Substitutions in a minibinder against a Fusarium DJ-1/PfpI domain protein

The target was a DJ-1/PfpI domain-containing protein from the Fusarium oxysporum species complex.

Target sequence: MAFIHVGILVYDYQAIDVVGPVDLLHSANAGFLEVSKVFGPIDNDAISHAPNFIFHHVGITKDPIHLFTSAITLTPTTTVDECPELDIILLGGPNPVGFVLHPKYLDIIRRHINAGKLLFTTCTGSAVLASTGLLDGKNATINHAEYKWAKETYPAVN

Starting binder: GVFIFATKKTLDIFDSKSFKKAVKDLRDSGVDLREIENDGVRILEVEANKASRSARSAVYDYLADADDDDDDPLVIAAAAFLLAAAALLS

This is the structural model for those sequences.
């Protein structure tokens, strides 16, 4: 059974953008569903199809980071320099005031996209992706309202 | 909104039977989805909608009904992400 490595780049994102999906998907892991049998019957087909997610909260350092919302402080589980190869990157919506994408985050996103791997964004997390310049070639084919707002609000990172 | 970015144009996740089932299930529940291709990147955009159901139930039911013949773990994982994000953030 293959493991799916999911990386969350930890910056001051809106907590629900990440914690909600990640917690739900963790609860759908095969191991979690197996333990859940103590509360009642679980469809064995659901267990057999369940992925095995391994979540990595990736920081620049392992120092704790205050999220944008909910008074949550998150300690990264790894760093950009130490994390294993990722299958999926998740980008949450950043603090709209003063957010600047760290160059090491830009580099891992570009390498991930260039390797042809999956990237998910929630809320204004698409602004982080837009700041990489990777979507600029045909940007008129993306939801232009959210994309235009993002480009005007968050300057490109060099 | 919720975006899924498949990051090269030869990546066939969007064409897989299992992923198409998740997309169809969302459309049948009233979710608008658009596929966009931009310079070698395929993007699925999910629009907010009126559909209301438990996110946990949506993912669990998808996993229970998934077809063994089209069970690439990465495809199943992508479909689960789509369903979870659409249900929680719509």
């Amino acid at each position: 059974m293959a493991f799916i490595h999911v990386g969350i780049l930890v910056y001051d994102y809106q907590a629900i953008d990440v914690v909600g999906p990640v917690d739900l998907l963790h609860s759908a892991n095969a191991g979690f569903l197996e333990v859940s049998k103590v509360f009642g019957p679980i469809d064995n087909d659901a267990i057999s199809h369940a992925p095995n997610f391994i979540f990595h909260h990736v920081g620049i350092t392992k120092d704790p980071i205050h999220l944008f919302t909910s008074a949550i402080t998150l300690t990264p589980t790894t760093t950009v320099d130490e994390c294993p190869e990722l299958d999926i990157i998740l980008l949450g919506g950043p603090n709209p005031v003063g957010f600047v994408l760290h160059p090491k985050y830009l580099d891992i996103i570009r390498r991930h996209i260039n390797a042809g791997k999956l990237l998910f964004t929630t809320c204004t997390g698409s602004a982080v992706l837009a700041s990489t310049g990777l979507l600029d070639g045909k940007n008129a084919t993306i939801n232009h309202a959210e994309y235009k707002w993002a480009k005007e609000t968050y300057p490109a990172v060099n | 909104g919720v975006f899924i970015f498949a990051t090269k144009k030869t990546l066939d996740i969007f064409d897989s039977k299992s992923f198409k089932k998740a997309v169809k299930d969302l459309r049948d529940s009233g979710v608008d989805l658009r596929e966009i291709e931009n310079d070698g990147v395929r993007i699925l955009e999910v629009e907010a909608n009126k559909a209301s159901r438990s996110a946990r139930s949506a993912v669990y039911d998808y996993l229970a009904d998934a077809d063994d013949d089209d069970d690439d773990p990465l495809v199943i994982a992508a479909a689960a992400f789509l369903l979870a994000a659409a249900a929680l953030l719509s």

Nothing was measured in a laboratory: every structure and outcome was a computed prediction.

1. The first candidate had valine in place of Ile36 and leucine in place of Ala80. The old residues grazed the target's Thr141 and Leu25, respectively. Computed binding held level, and the starting design remained the current lead. Val36 rested against target Thr141, and Leu80 reached target Pro51 and Phe53, but these contacts brought no evident benefit.

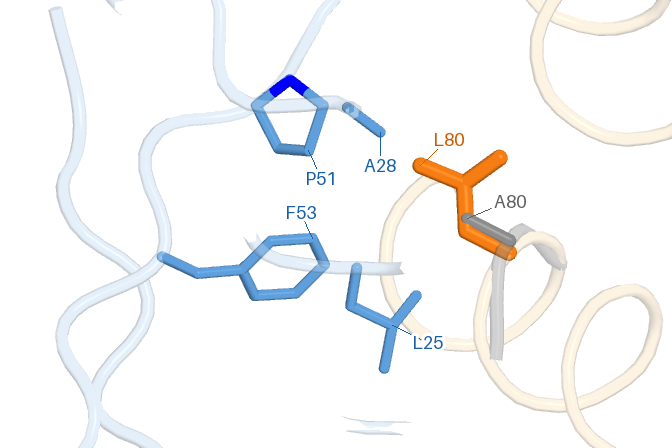
Leucine (orange) in place of Ala80 (gray), with target Leu25, Ala28, Pro51 and Phe53 in blue. The close-ups each come from a single predicted structure, whose polar contacts are dashed; the text counts only contacts that most of the models share.

2. Tyrosine went in place of Phe5, and proline in place of Ala66. Phe5, on the binder's first strand, paired with target Leu119 and touched Thr121, Leu129 and Leu135, while the loop backbone at Ala66 hydrogen-bonded to target His49. The prediction was essentially unchanged, and neither substitution was kept. Tyr5 preserved the old contacts, as might be expected of a similar ring, while Pro66 gave up the His49 bond.

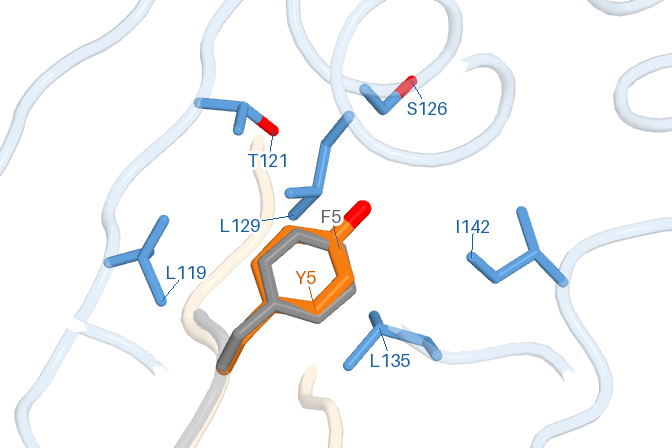
Tyrosine in place of Phe5, with target Leu119, Thr121, Leu129 and Leu135.

3. Next came valine in place of Ala66, beside target His49, and leucine in place of Ala85, which had no lasting contact from the binder's fourth helix. The result was a predicted gain, making this the current lead. Val66 kept the His49 bond, and Leu85 reached target Pro21, Phe120 and Thr122. Filling that largely hydrophobic space probably helped, although neither substitution was tested alone.

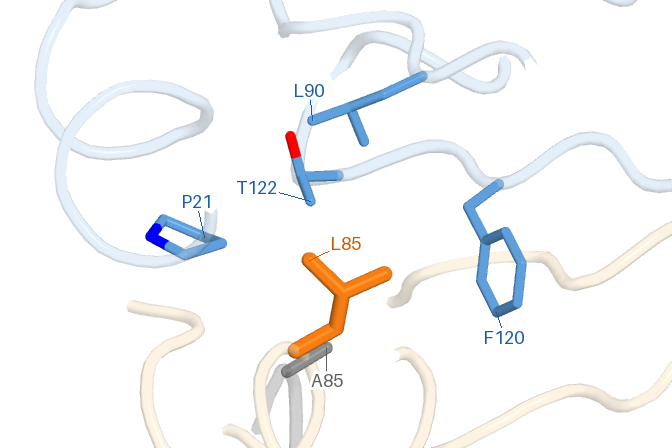
Leucine in place of Ala85, with target Pro21, Leu90, Phe120 and Thr122.

4. This candidate carried valine in place of Phe3, leucine in place of Ala55 and methionine in place of Ala78. On the target, Phe3 had brushed Thr121 and Thr122, Ala55 had skimmed Leu24, and Ala78 had lain near Leu118 and Phe120. Computed binding went down sharply, and the set was dropped. The binder could not be placed reliably, so no contacts were available to explain why.

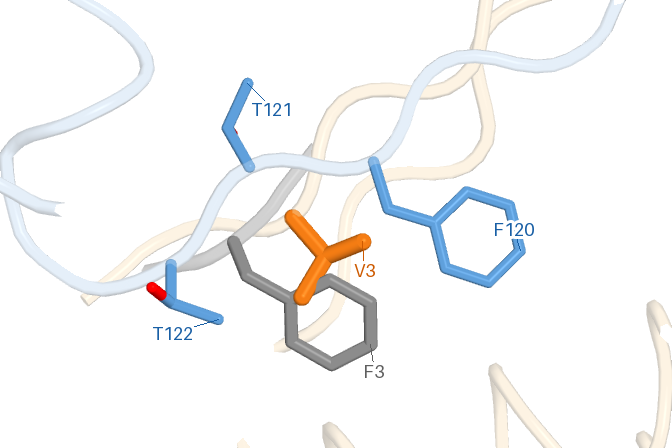
Valine in place of Phe3, with target Phe120, Thr121 and Thr122.

5. Phenylalanine was tried in place of Ile36, which grazed target Thr141, with tryptophan in place of Ala78, near target Leu118 and Phe120. The candidate came out far behind in the prediction and was discarded. Again there was no trustworthy pose. Both this candidate and the previous one enlarged Ala78, suggesting, without proving, that there was little room there.

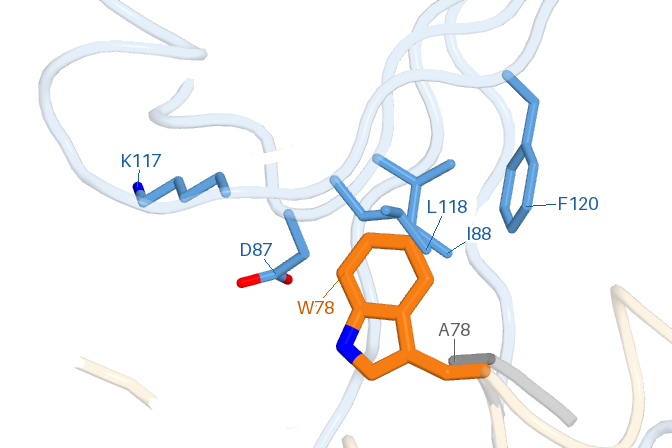
Tryptophan in place of Ala78, with target Ile88, Leu118 and Phe120.

6. Alanine stood in place of Phe3, which lightly touched target Thr121 and Thr122, and asparagine in place of Thr7, a loop residue against target Leu118. A predicted loss left the current lead unchanged. The binder shifted, with Ala3 pairing with the target backbone at Thr121 and Asn7 bonding to it at Ile113. Binder Ile4 lost its Thr121 bonds, so the rearrangement may have cost more than it supplied.

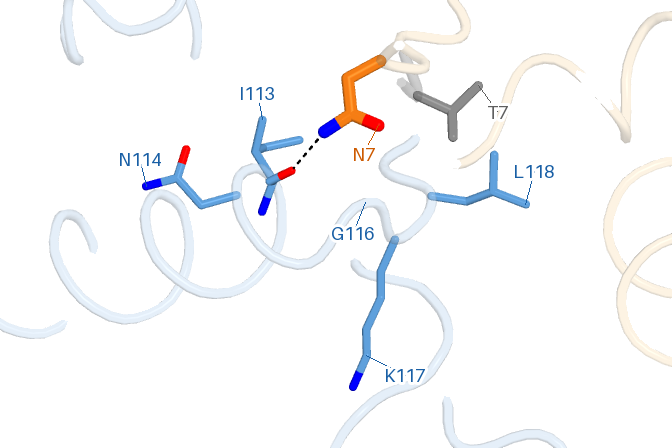
Asparagine in place of Thr7, with target Ile113, Gly116 and Leu118.

7. Aspartate went in place of Asn38, methionine in place of Phe81 and phenylalanine in place of Leu88. Asn38 had skirted target Lys138 to Ala140. On the fourth helix, Phe81 had sat among target Val6, Leu25, Phe53, Ile88, Leu90 and Phe120, and Leu88 against target Gly20, Pro21 and Leu24. Computed binding went up, and all three were carried forward. Asp38 hydrogen-bonded to target Asn139, Met81 occupied much the same pocket, and Phe88 extended to target Ile16. The pose also shifted, pairing binder Gly1 and Phe3 with target Cys123 and Thr121. Any of these changes could have contributed.

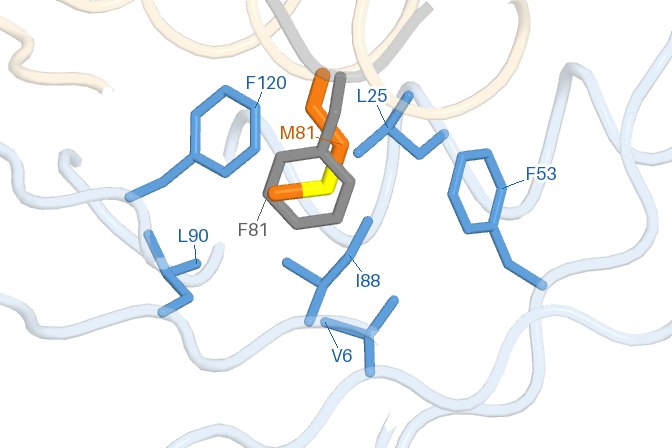
Methionine in place of Phe81, with target Val6, Leu25, Phe53, Ile88 and Phe120.

8. Isoleucine alone went in place of Phe5, whose ring lay against target Leu119, Leu129 and Leu135. This candidate came out ahead in the prediction and became the current lead. Ile5 kept the strand pairing but no longer reached Leu135, while binder Lys8 met target Asn114. Beta-branched side chains favor strands, which may explain why isoleucine suited this position better than either aromatic residue.

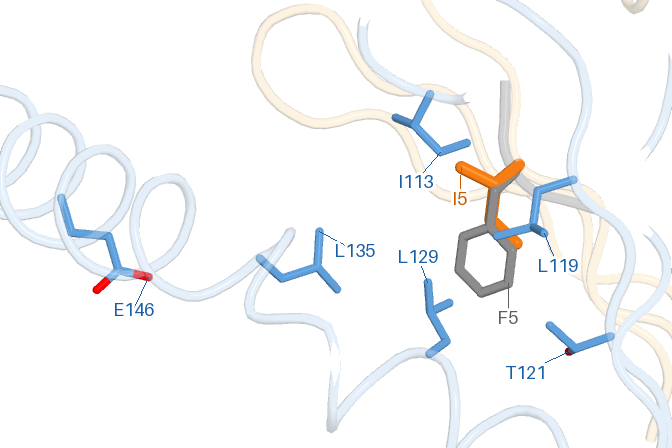
Isoleucine in place of Phe5, with target Leu119, Leu129 and Leu135.

9. The fourth helix received phenylalanine in place of Ala80, which touched target Phe53, and valine in place of Leu85, which touched target Pro21, Leu90 and Phe120. The predicted loss was large, and neither was retained. Phe80 added target Pro51, but Val85 lost Leu90 and Phe120, and several hydrogen bonds elsewhere disappeared. Since leucine had been tolerated at position 80, shortening residue 85 seemed the likelier cause.

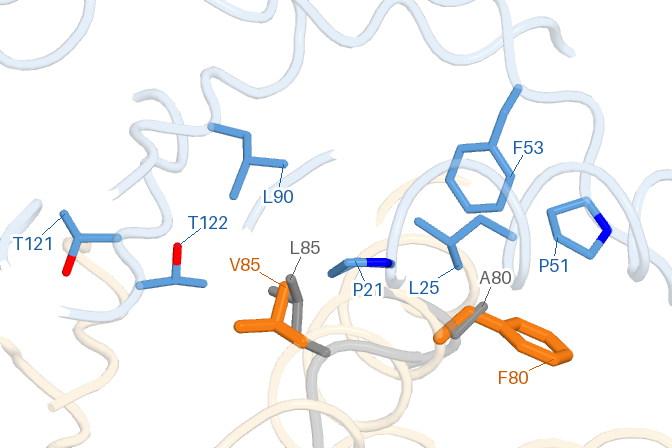
Valine in place of Leu85 and phenylalanine in place of Ala80, with target Pro21, Pro51, Phe53 and Leu90.

10. Serine was put in place of Asp39, whose backbone bonded to target Lys138, and leucine in place of Ala64, which touched target Asp43 from the third helix. Computed binding went down, so the current lead stood. Ser39 kept the bond and Leu64 added target Ala46, leaving the decline unexplained by the contacts.

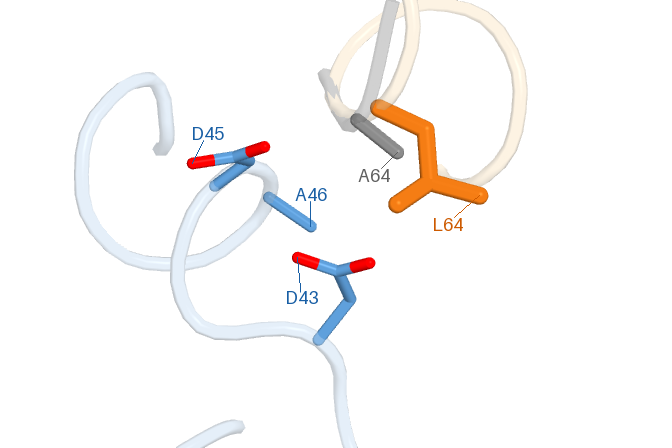
Leucine in place of Ala64, with target Asp43, Asp45 and Ala46.

11. Proline went in place of Glu37, a second-strand residue with no persistent target contact. The candidate fell far behind in the prediction and was set aside. Pro37 made no lasting contact either, but binder Thr7 and Lys8 lost their bonds to target Ile113 and Asn114. Proline lacks a backbone hydrogen-bond donor and may have distorted the binder's sheet.

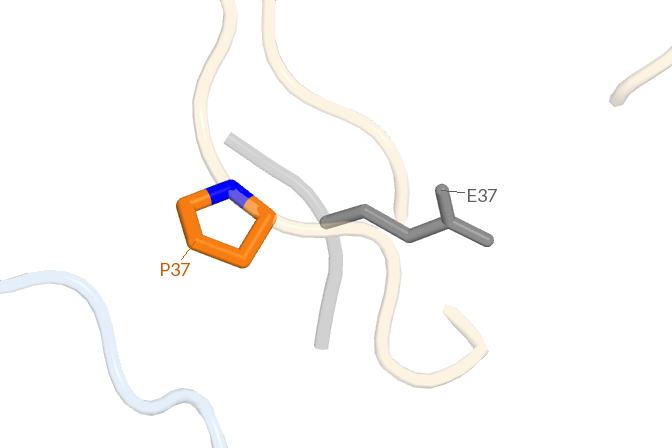
Proline in place of Glu37, with the old binder overlaid on the new pose and no target residue near enough to draw.

12. The third helix received leucine in place of Ala58, which had no regular target partner, and tyrosine in place of Leu63, which touched target Ala46, His49, Ala50 and Pro51. A predicted gain made this the current lead. Leu58 stayed off the interface, while Tyr63 reached target Ala28. Binder Arg56 also bonded to target Ser27, and binder Leu89 met target Asp17 and Pro21. The ring may have seated the helix better, though Leu58 could have helped indirectly.

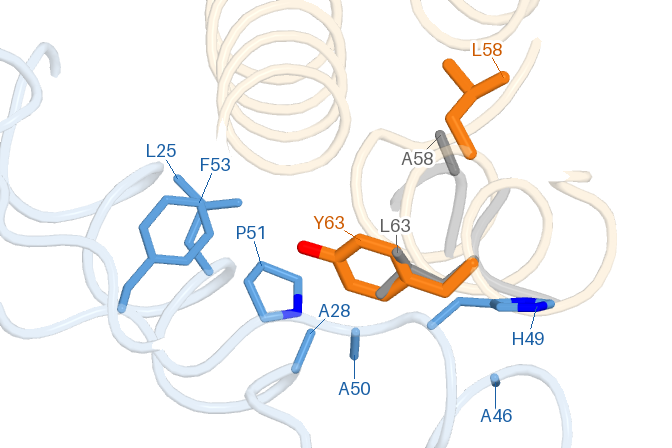
Tyrosine in place of Leu63 and leucine in place of Ala58, with target Ala28, Ala46, His49 and Pro51.

13. Aspartate was tried in place of Phe3, with proline in place of Lys8. Phe3 had paired with target Thr121 and touched Ser126, while Lys8 had bonded to target Asn114 and touched Gly116. Computed binding stayed about the same, and neither was adopted. Asp3 kept the pairing and hydrogen-bonded to target His144. Pro8 lost the Asn114 bond, perhaps offset by new bonds from binder Thr7 to target Gly116 and Lys117.

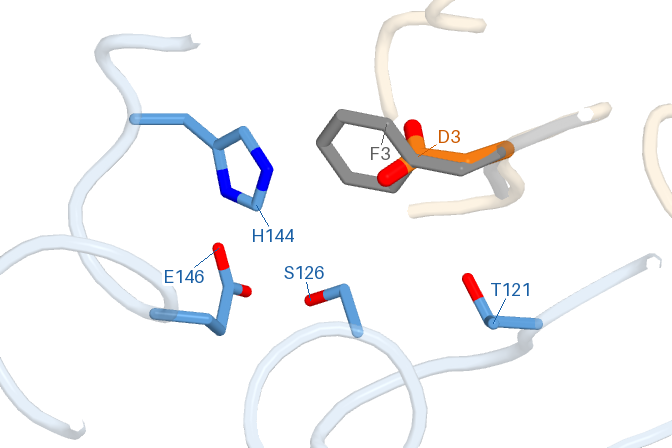
Aspartate in place of Phe3, with target Thr121, Ser126, His144 and Glu146.

14. Aspartate in place of Phe3 was then tested alone, removing the ring beside target Ser126. The prediction showed neither gain nor loss, so phenylalanine stayed. Asp3 again bonded to target Thr121 and His144. That such different side chains performed alike suggested that the backbone pairing mattered more than the ring.

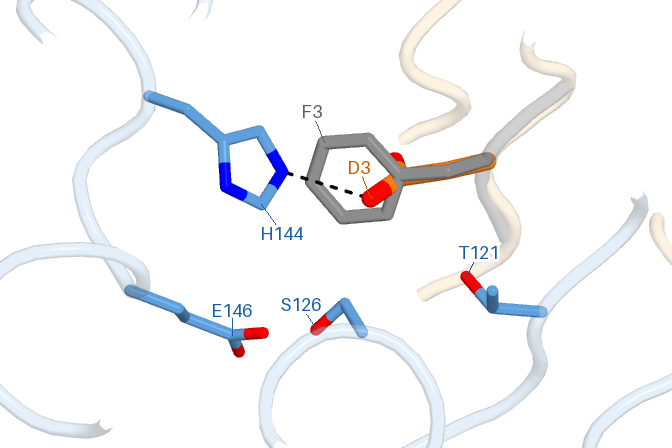
Aspartate alone in place of Phe3, with target Thr121, Ser126 and His144.

15. Proline in place of Lys8 was combined with glutamate in place of Lys9. Lys8 had bonded to target Asn114, and Lys9 had brushed target Ala115 and Gly116. The pair came out behind in the prediction and was dropped. Glu9 touched Gly116, but Pro8 disengaged, and binder Thr7 and Thr10 lost bonds to the target backbone. Pro8 had been tolerated alongside Asp3, so Glu9 or the combination probably unsettled this loop.

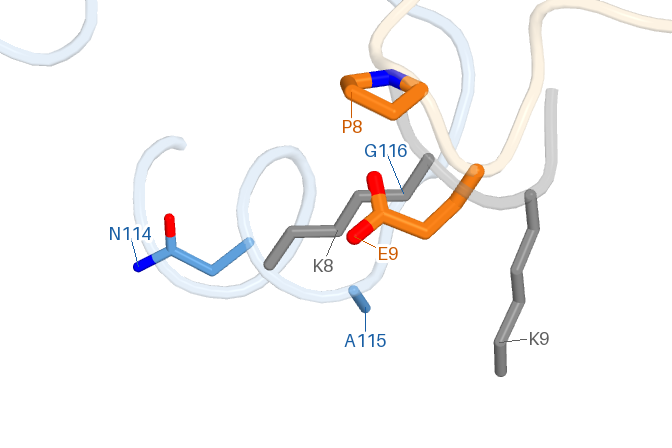
Proline in place of Lys8 and glutamate in place of Lys9, with target Asn114, Ala115 and Gly116.

16. Glycine went in place of Asp39, now only grazing target Lys138, and tyrosine in place of Phe88, which covered target Ile16, Gly20 and Pro21. Computed binding hardly moved, and the current lead was retained. Both new residues kept the same partners, so the added hydroxyl apparently offered little.

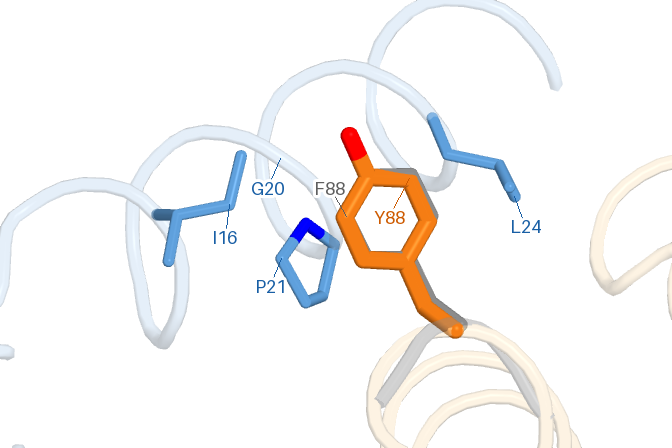
Tyrosine in place of Phe88, with target Ile16, Gly20, Pro21 and Leu24.

The best design overall was candidate 12, far ahead of the start in the prediction and with a confidently modelled interface. It had acquired Ile5, Asp38, Leu58, Tyr63, Val66, Met81, Leu85 and Phe88.

Final binder: GVFIIATKKTLDIFDSKSFKKAVKDLRDSGVDLREIEDDGVRILEVEANKASRSARSLVYDYYADVDDDDDDPLVIAAAAMLLALAAFLS

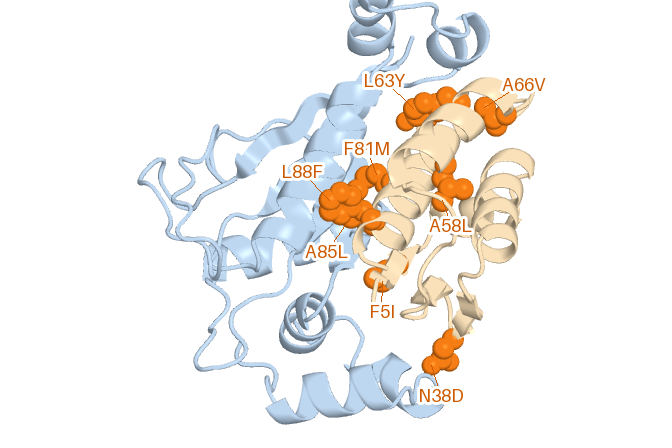
The final complex, with the target pale blue, the binder pale orange and side chains that differ from the start as orange spheres.

The predictions favored a hydrophobic face on the binder's fourth helix: methionine at 81 among target Val6, Phe53, Ile88 and Phe120, leucine at 85 long enough to reach target Leu90 and Phe120, and an aromatic ring at 88 over target Ile16 and Pro21. On the third helix, they favored tyrosine at 63 against target Ala28, Ala46 and Pro51. These preferences all came from combined substitutions.

They also favored a first strand paired with the target backbone at Leu119, Thr121 and Cys123, followed by a loop bonded along target Ile113 to Gly116. Isoleucine at binder position 5 gave the only predicted gain traced to one substitution, while position 3 accepted phenylalanine or aspartate. The clearest thing to avoid in the binder was proline at 37. Bulky residues at 78, valine at 85 with phenylalanine at 80, and proline at 8 with glutamate at 9 also accompanied predicted losses.